# Designing a minibinder for a bacterial AraC/XylS-type protein

The target is a bacterial HTH araC/xylS-type domain-containing protein.

Target sequence: MLLSKSGDTLFNLADQEGRYGRIAAVLQEIHTNYSSTLNVADLANAANMSVSSFHTAFRNVTLESPIQYIKKVRLNKGRELICFQGKRVNEAADMVGYSSAAQFSREFKRQFNLAPKDAAHQAA

Starting binder sequence: MSKAEEYEEAKEKLKRIKKEIKAAKRAIEDDDDDDDDARRRRIRRLGRLQKEYLQALARLFEILMN

The predicted pose of the binder on its target:
Amino acid sequence: MLLSKSGDTLFNLADQEGRYGRIAAVLQEIHTNYSSTLNVADLANAANMSVSSFHTAFRNVTLESPIQYIKKVRLNKGRELICFQGKRVNEAADMVGYSSAAQFSREFKRQFNLAPKDAAHQAA
Amino acid sequence: MSKAEEYEEAKEKLKRIKKEIKAAKRAIEDDDDDDDDARRRRIRRLGRLQKEYLQALARLFEILMN
Repeated sequence: MLLSKSGDTLFNLADQEGRYGRIAAVLQEIHTNYSSTLNVADLANAANMSVSSFHTAFRNVTLESPIQYIKKVRLNKGRELICFQGKRVNEAADMVGYSSAAQFSREFKRQFNLAPKDAAHQAA
Repeated sequence: MSKAEEYEEAKEKLKRIKKEIKAAKRAIEDDDDDDDDARRRRIRRLGRLQKEYLQALARLFEILMN
């Protein structure tokens, strides 16, 4: 074990920088694989952090919990599919990783203040 | 500009966009006498703000990666 007066301070600063860099890597993973099953515990493990520390660091970086962030990414992509690519609501839900179109629709409305079917009609 | 300054500016931008999203949602919820075009414009604005939020986050993590 490396111990010195400056070692603890330098370790803490390097650890803080390393944690935020690992959070950024997790963000890239989420943006690449948002449609796949993403497990928060696996993401925390990949970041070499406890689940609790991961939640705190992730929220400090993103202002969102990991689950809410994944949800925002999926819902924004779902809106693009529905409004600008003409996908049906069920197709969009599946394409962005929701197993339940009903859940997708509820969360979509919470995010955009408009149901997905109504968003499709307004785009038309 | 230093990385710390770039990070703080990017984080302040995220906070501003999040505040604008909350205000945009309130404007839609309080809208009871506007025409349909005004309502559609507010909903489109909310959608743009949500996309801008994710773009600002992408910029923030690029600062952290470098």

All structures and binding effects here are computed predictions, not laboratory measurements.

## Design 1: R40E

What happens when arginine becomes glutamate in the binder's second helix?

Result: R40E is predicted to be deleterious. In the starting design, R40 rests against target Q122. The mutation shortens the side chain and reverses its charge, but the mutant cannot be placed reliably on the target, so the cause is unclear. The starting design remains the template, the sequence on which new mutations are made.

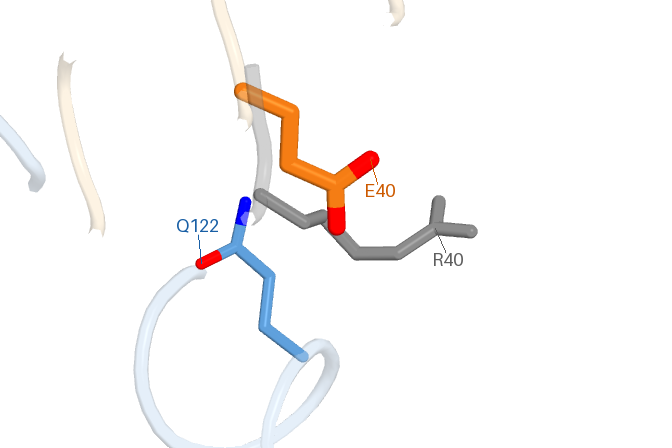
R40E near target Q122, with the old side chain in gray, the new one in orange and target residues in blue. Each close-up shows one of several predicted models, with close polar atoms joined by dashes; only those that persist from model to model count as bonds in the text.

## Design 2: K11P and L54M

How does the binder respond to proline in helix 1 and methionine in helix 2?

Result: The calculation disfavors the pair, and it is dropped. Binder K11 normally hydrogen-bonds to the backbone of target N60, while L54 lies against target Y69, K72, V73 and N76. The mutant's binding position is uncertain. Proline cannot donate that bond and tends to break helices, making it a plausible culprit, though this design cannot separate the mutations.

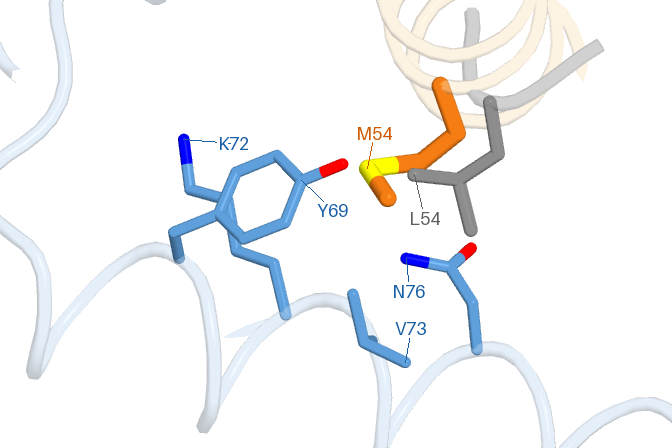
L54M beside target Y69, K72, V73 and N76.

## Design 3: L14E and R40H

What about glutamate in helix 1 with histidine in helix 2?

Result: Together they are predicted to destabilize the complex, so the template stays. Binder L14 only grazes target V61 and L63, and R40 meets target Q122. No dependable arrangement emerges for the mutant. A charge beside those nonpolar residues could be costly, as could losing R40 again.

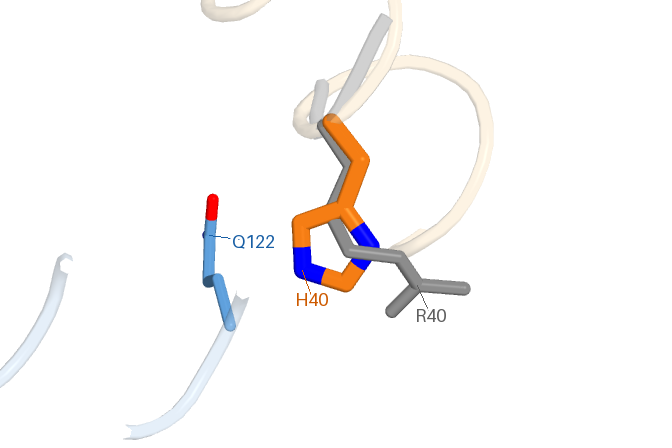
R40H near target Q122, with the variant overlaid on the earlier design's pose.

## Design 4: Y7F

Does it matter whether this helix 1 ring carries a hydroxyl?

Result: Y7F is favored by the calculation and becomes the template. Binder Y7 only brushes target N60 and V61, whereas F7 settles against target F11 and Y20. Without the polar hydroxyl, the ring is probably better suited to these aromatic neighbors.

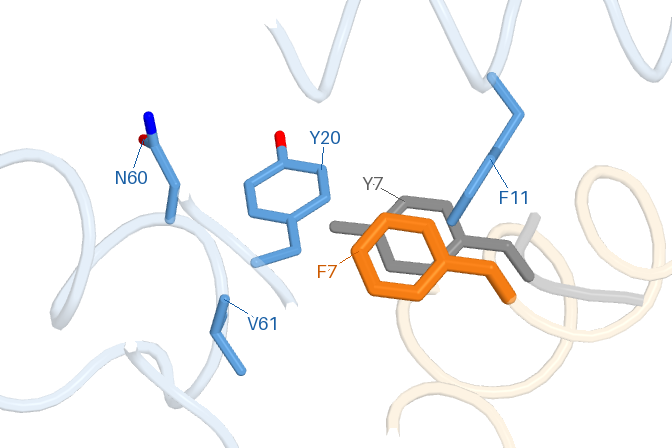
Y7F among target F11, Y20, N60 and V61.

## Design 5: L54M

How does this helix 2 methionine fare by itself?

Result: L54M is predicted to be neutral and is not kept. In the current template, binder L54 contacts target V73 and N76. The more flexible methionine also reaches K72, but binder F61 loses touch with target A24, and binder L64 with target Y20. These changes may offset each other. This also points toward K11P as the problem in design 2, although the template differs.

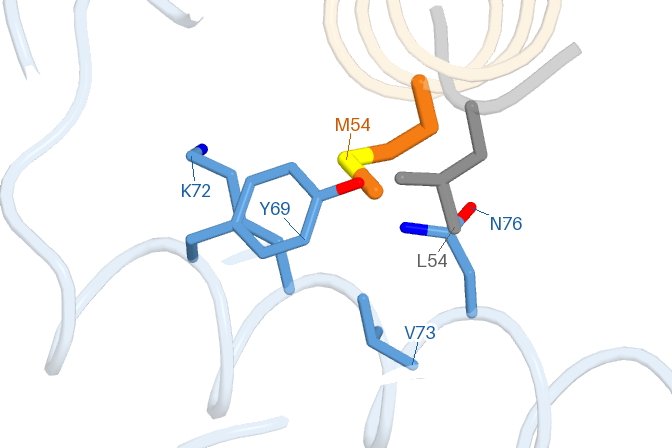
L54M with target Y69, K72, V73 and N76.

## Design 6: A4M and L54W

What follows from a larger side chain in each helix?

Result: The pair is predicted to stabilize the complex greatly, and both mutations enter the template. Binder W54 retains leucine's contacts with target V73 and N76 and adds Y69 and K72. Its broad ring plausibly covers this patch better than leucine or methionine can. Binder A4 sat against target G7 and F11, while M4 finds no consistent partner.

Elsewhere, binder F7 gains contact with target V61, and binder K25 hydrogen-bonds to the backbone of target Q111. Binder Q50 stops packing against Q111, and binder Y53 loses its hydrogen bond to the target T62 backbone and its contact with E64. Tryptophan is a tempting explanation for the gain, but neither mutation is tested alone.

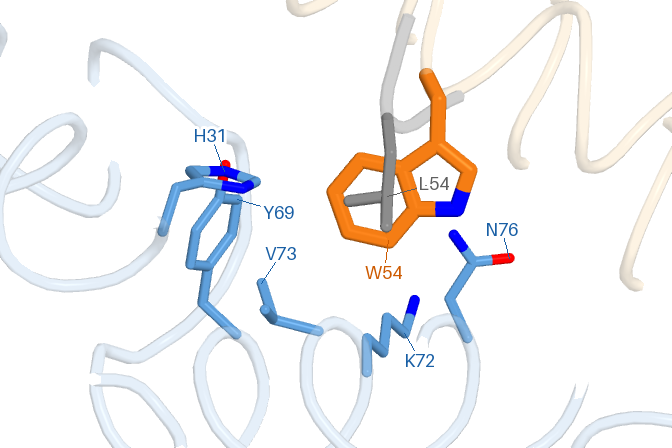
L54W beside target H31, Y69, K72, V73 and N76.

## Design 7: M65L

Does the end of helix 2 distinguish methionine from leucine?

Result: The calculation shows no clear preference, so M65 stays. Both side chains lie against target A24, suggesting that either hydrophobic shape can cover this small residue.

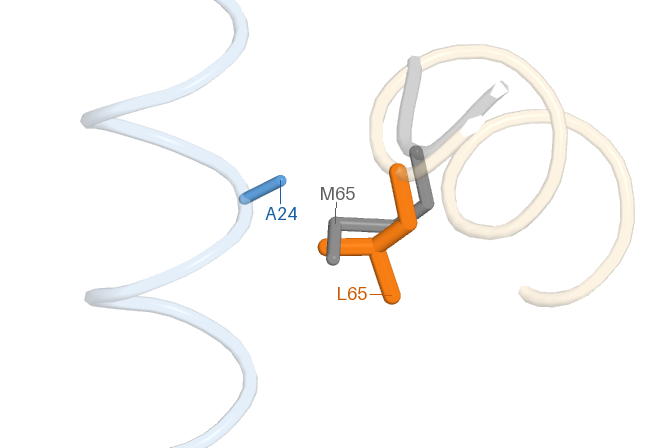
M65L next to target A24.

## Design 8: L14F and L57A

What if one leucine grows in helix 1 while another shrinks in helix 2?

Result: This combination is strongly disfavored by the calculation and is discarded. In the template, binder L14 contacts target L63, and binder L57 contacts target Y69. The mutant has no well-defined placement. Phenylalanine might crowd L63, alanine might leave a gap beside Y69, or both.

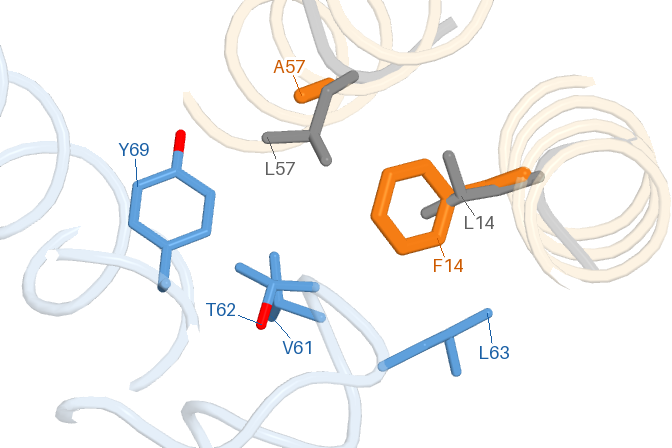
L14F and L57A near target V61, T62, L63 and Y69, with the variant overlaid on the earlier design's pose.

## Design 9: K15Q

What is the effect of removing this positive charge from helix 1?

Result: K15Q is predicted to be neutral, and the template is unchanged. Lysine and glutamine both lean on target L63. The contact probably relies on the side chain's carbon atoms more than on its charged tip.

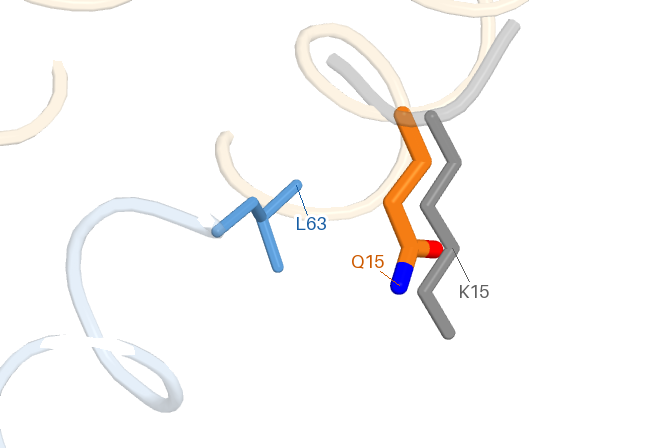
K15Q next to target L63.

## Design 10: K3R and M4L

How do two conservative swaps at the start of helix 1 fare?

Result: The pair is neither favored nor disfavored by the calculation, and is not adopted. Binder K3 only skims target E17, while R3 forms a salt bridge with it. L4 lightly touches target L13 and Q16, where M4 had no regular partner. The new salt bridge brings no evident net gain, perhaps because a helix end is mobile and exposed to water.

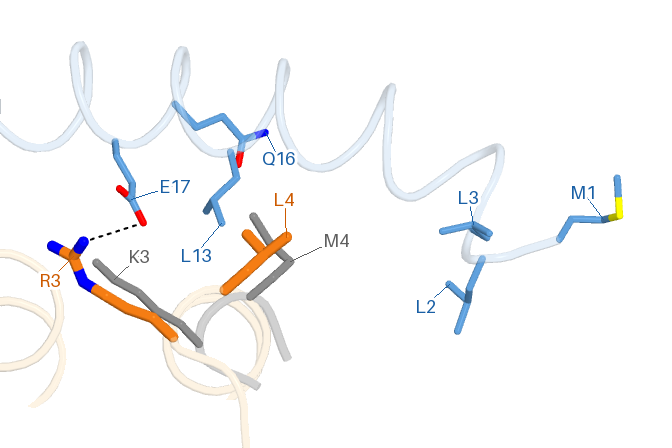
K3R and M4L near target M1, L2, L3, L13, Q16 and E17.

## Design 11: S2G and F7A

What do smaller residues do in the opening loop and helix 1?

Result: They are predicted to be highly deleterious together, so the template stands. Binder S2 has no lasting target contact, but F7 sits against target Y20 and V61. The mutant's position on the target is unresolved. Losing the ring is the likelier cause and fits design 4, though added flexibility from glycine cannot be excluded.

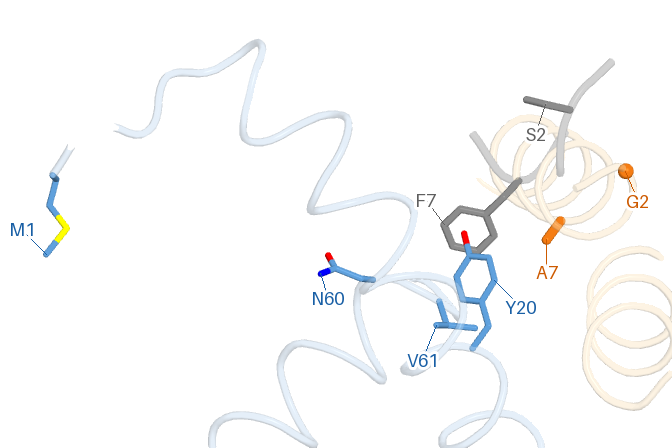
S2G and F7A with target M1, Y20, N60 and V61.

## Design 12: K3R

What does this helix 1 arginine do alone?

Result: K3R is predicted to be neutral and is left out. Lysine's faint contact with target E17 gives way to an arginine with no persistent partner. The salt bridge of design 10 does not recur, which suggests it is not a dependable anchor.

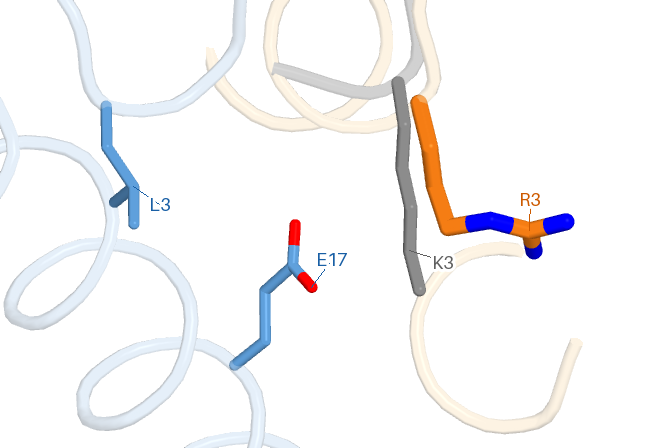
K3R near target L3 and E17.

## Design 13: K18R

How does the same swap behave farther along helix 1?

Result: Predicted stability is about the same, so K18 remains. Both residues rest on target L63, hydrogen-bond to its backbone and form a salt bridge with target E64. Arginine also comes close to the positive charge of target K72, with no clear net penalty. Either long, basic side chain seems able to do the job.

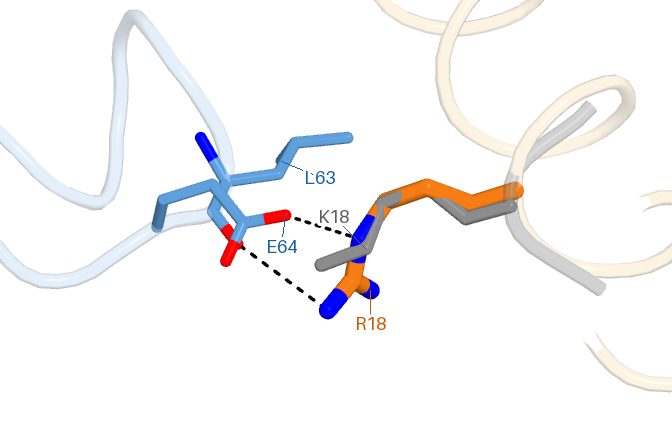
K18R beside target L63 and E64.

## Design 14: K11R and I43L

What comes of arginine in helix 1 with leucine in helix 2?

Result: The pair is predicted to be beneficial and is carried forward. Binder K11 hydrogen-bonds to target N60, including its backbone. R11 keeps the backbone bond, loses the other, and lies against N60 and L63. Binder L43 preserves isoleucine's contact with target L114 and adds N113. Broader packing at either site could explain the gain, and leucine also generally suits helices better than isoleucine.

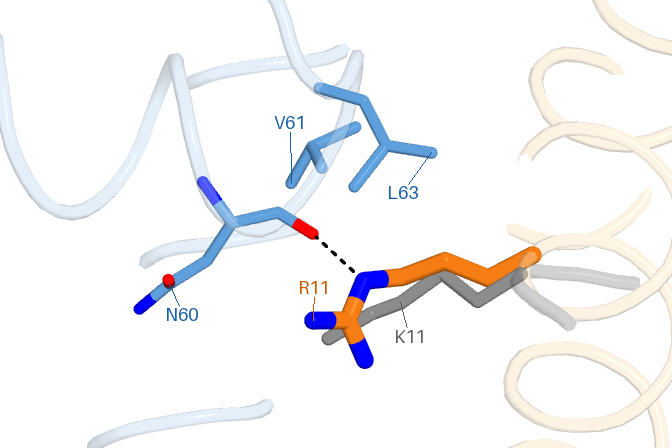
K11R with target N60, V61 and L63.

## Design 15: R39K and L57H

How does helix 2 take to a lysine and a histidine?

Result: These mutations are predicted to destabilize the complex severely, and neither is kept. Binder R39 just reaches target N113 and L114, while K39 makes no sustained contact. H57 retains leucine's contact with target Y69, and also meets T62 and hydrogen-bonds to its backbone.

Binder Y53 gains packing and a hydrogen bond with target E64, and binder L60 meets target V61. However, binder K18 stops packing against target L63, and binder K25 loses both its packing and its backbone hydrogen bond with target Q111. A polar ring at 57 may shift the binder at the expense of these helix 1 contacts, but R39K could also contribute.

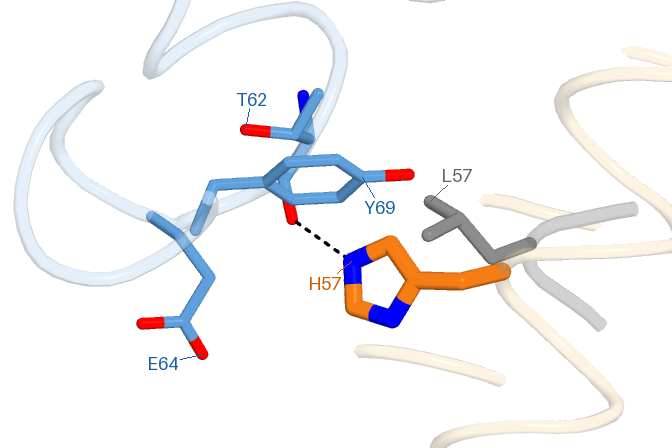
L57H near target T62, E64 and Y69.

## Design 16: F61I

What happens when a ring late in helix 2 becomes a branched side chain?

Result: The calculation favors F61I, making it the template. Binder F61 contacts target A24, L27 and Q28, while I61 keeps only L27 and Q28. Binder R11 also stops packing against target N60. These losses do not explain the gain, though the smaller side chain may fit against the target helix with less strain.

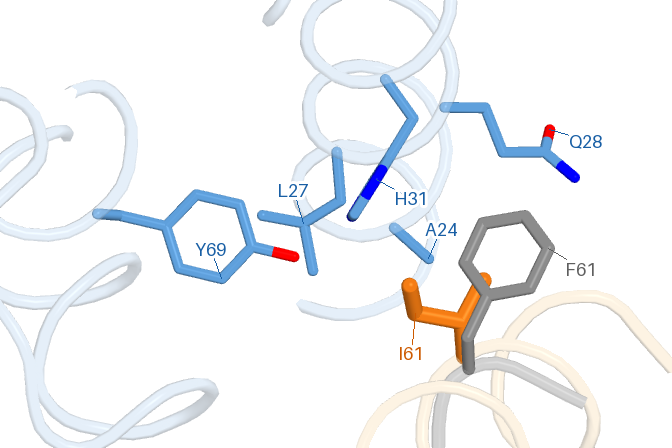
F61I among target A24, L27, Q28, H31 and Y69.

## The final design

Design 16 is the best overall, carrying A4M, Y7F, K11R, I43L, L54W and F61I. It is strongly favored over the start, and its interface is predicted with confidence.

Final binder sequence: MSKMEEFEEAREKLKRIKKEIKAAKRAIEDDDDDDDDARRRRLRRLGRLQKEYWQALARLIEILMN

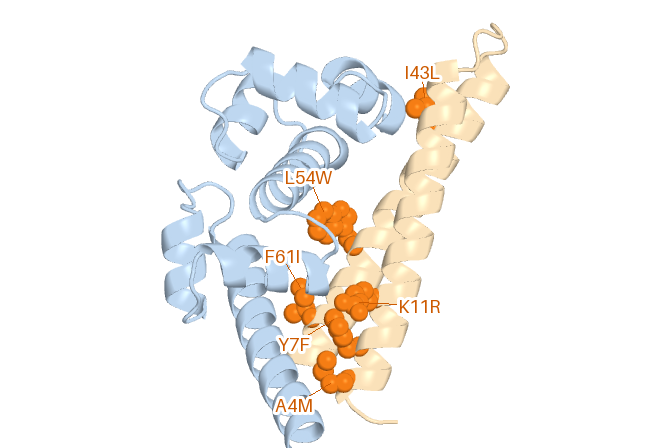
The final complex, with the target in pale blue, the binder in pale orange and the mutated side chains as orange spheres.

## What this target wants from a binder

The predictions favor hydrophobic side chains against the target's helices. Binder F7 covers target Y20 and V61, and W54 spans target H31, Y69, K72, V73 and N76. Binder L57 meets target Y69, I61 meets L27 and Q28, and L64 and M65 cover A24. In the final model, M4 also settles against target Q16, E17 and Y20. The best-supported choices are phenylalanine over tyrosine at 7 and isoleucine over phenylalanine at 61, since each is tested alone. M4, W54, R11 and L43 are supported only in pairs.

Around the target's loops, the models favor long hydrogen-bond donors beside leucines. Binder R11 and K18 bond to the backbones of target N60 and L63, with L14 against L63 and K18 pairing with E64. Binder K25 and Q50 bond to the target Q111 backbone, while L43 and L46 cover the stretch from F112 to L114. Binder positions 3, 15, 18 and 65 tolerate the similar residues tried.

The calculations argue against glutamate at 40. With less certainty, because each comes with another mutation, they also discourage proline at 11, alanine at 7, glutamate or phenylalanine at 14, histidine at 40, and alanine or histidine at 57.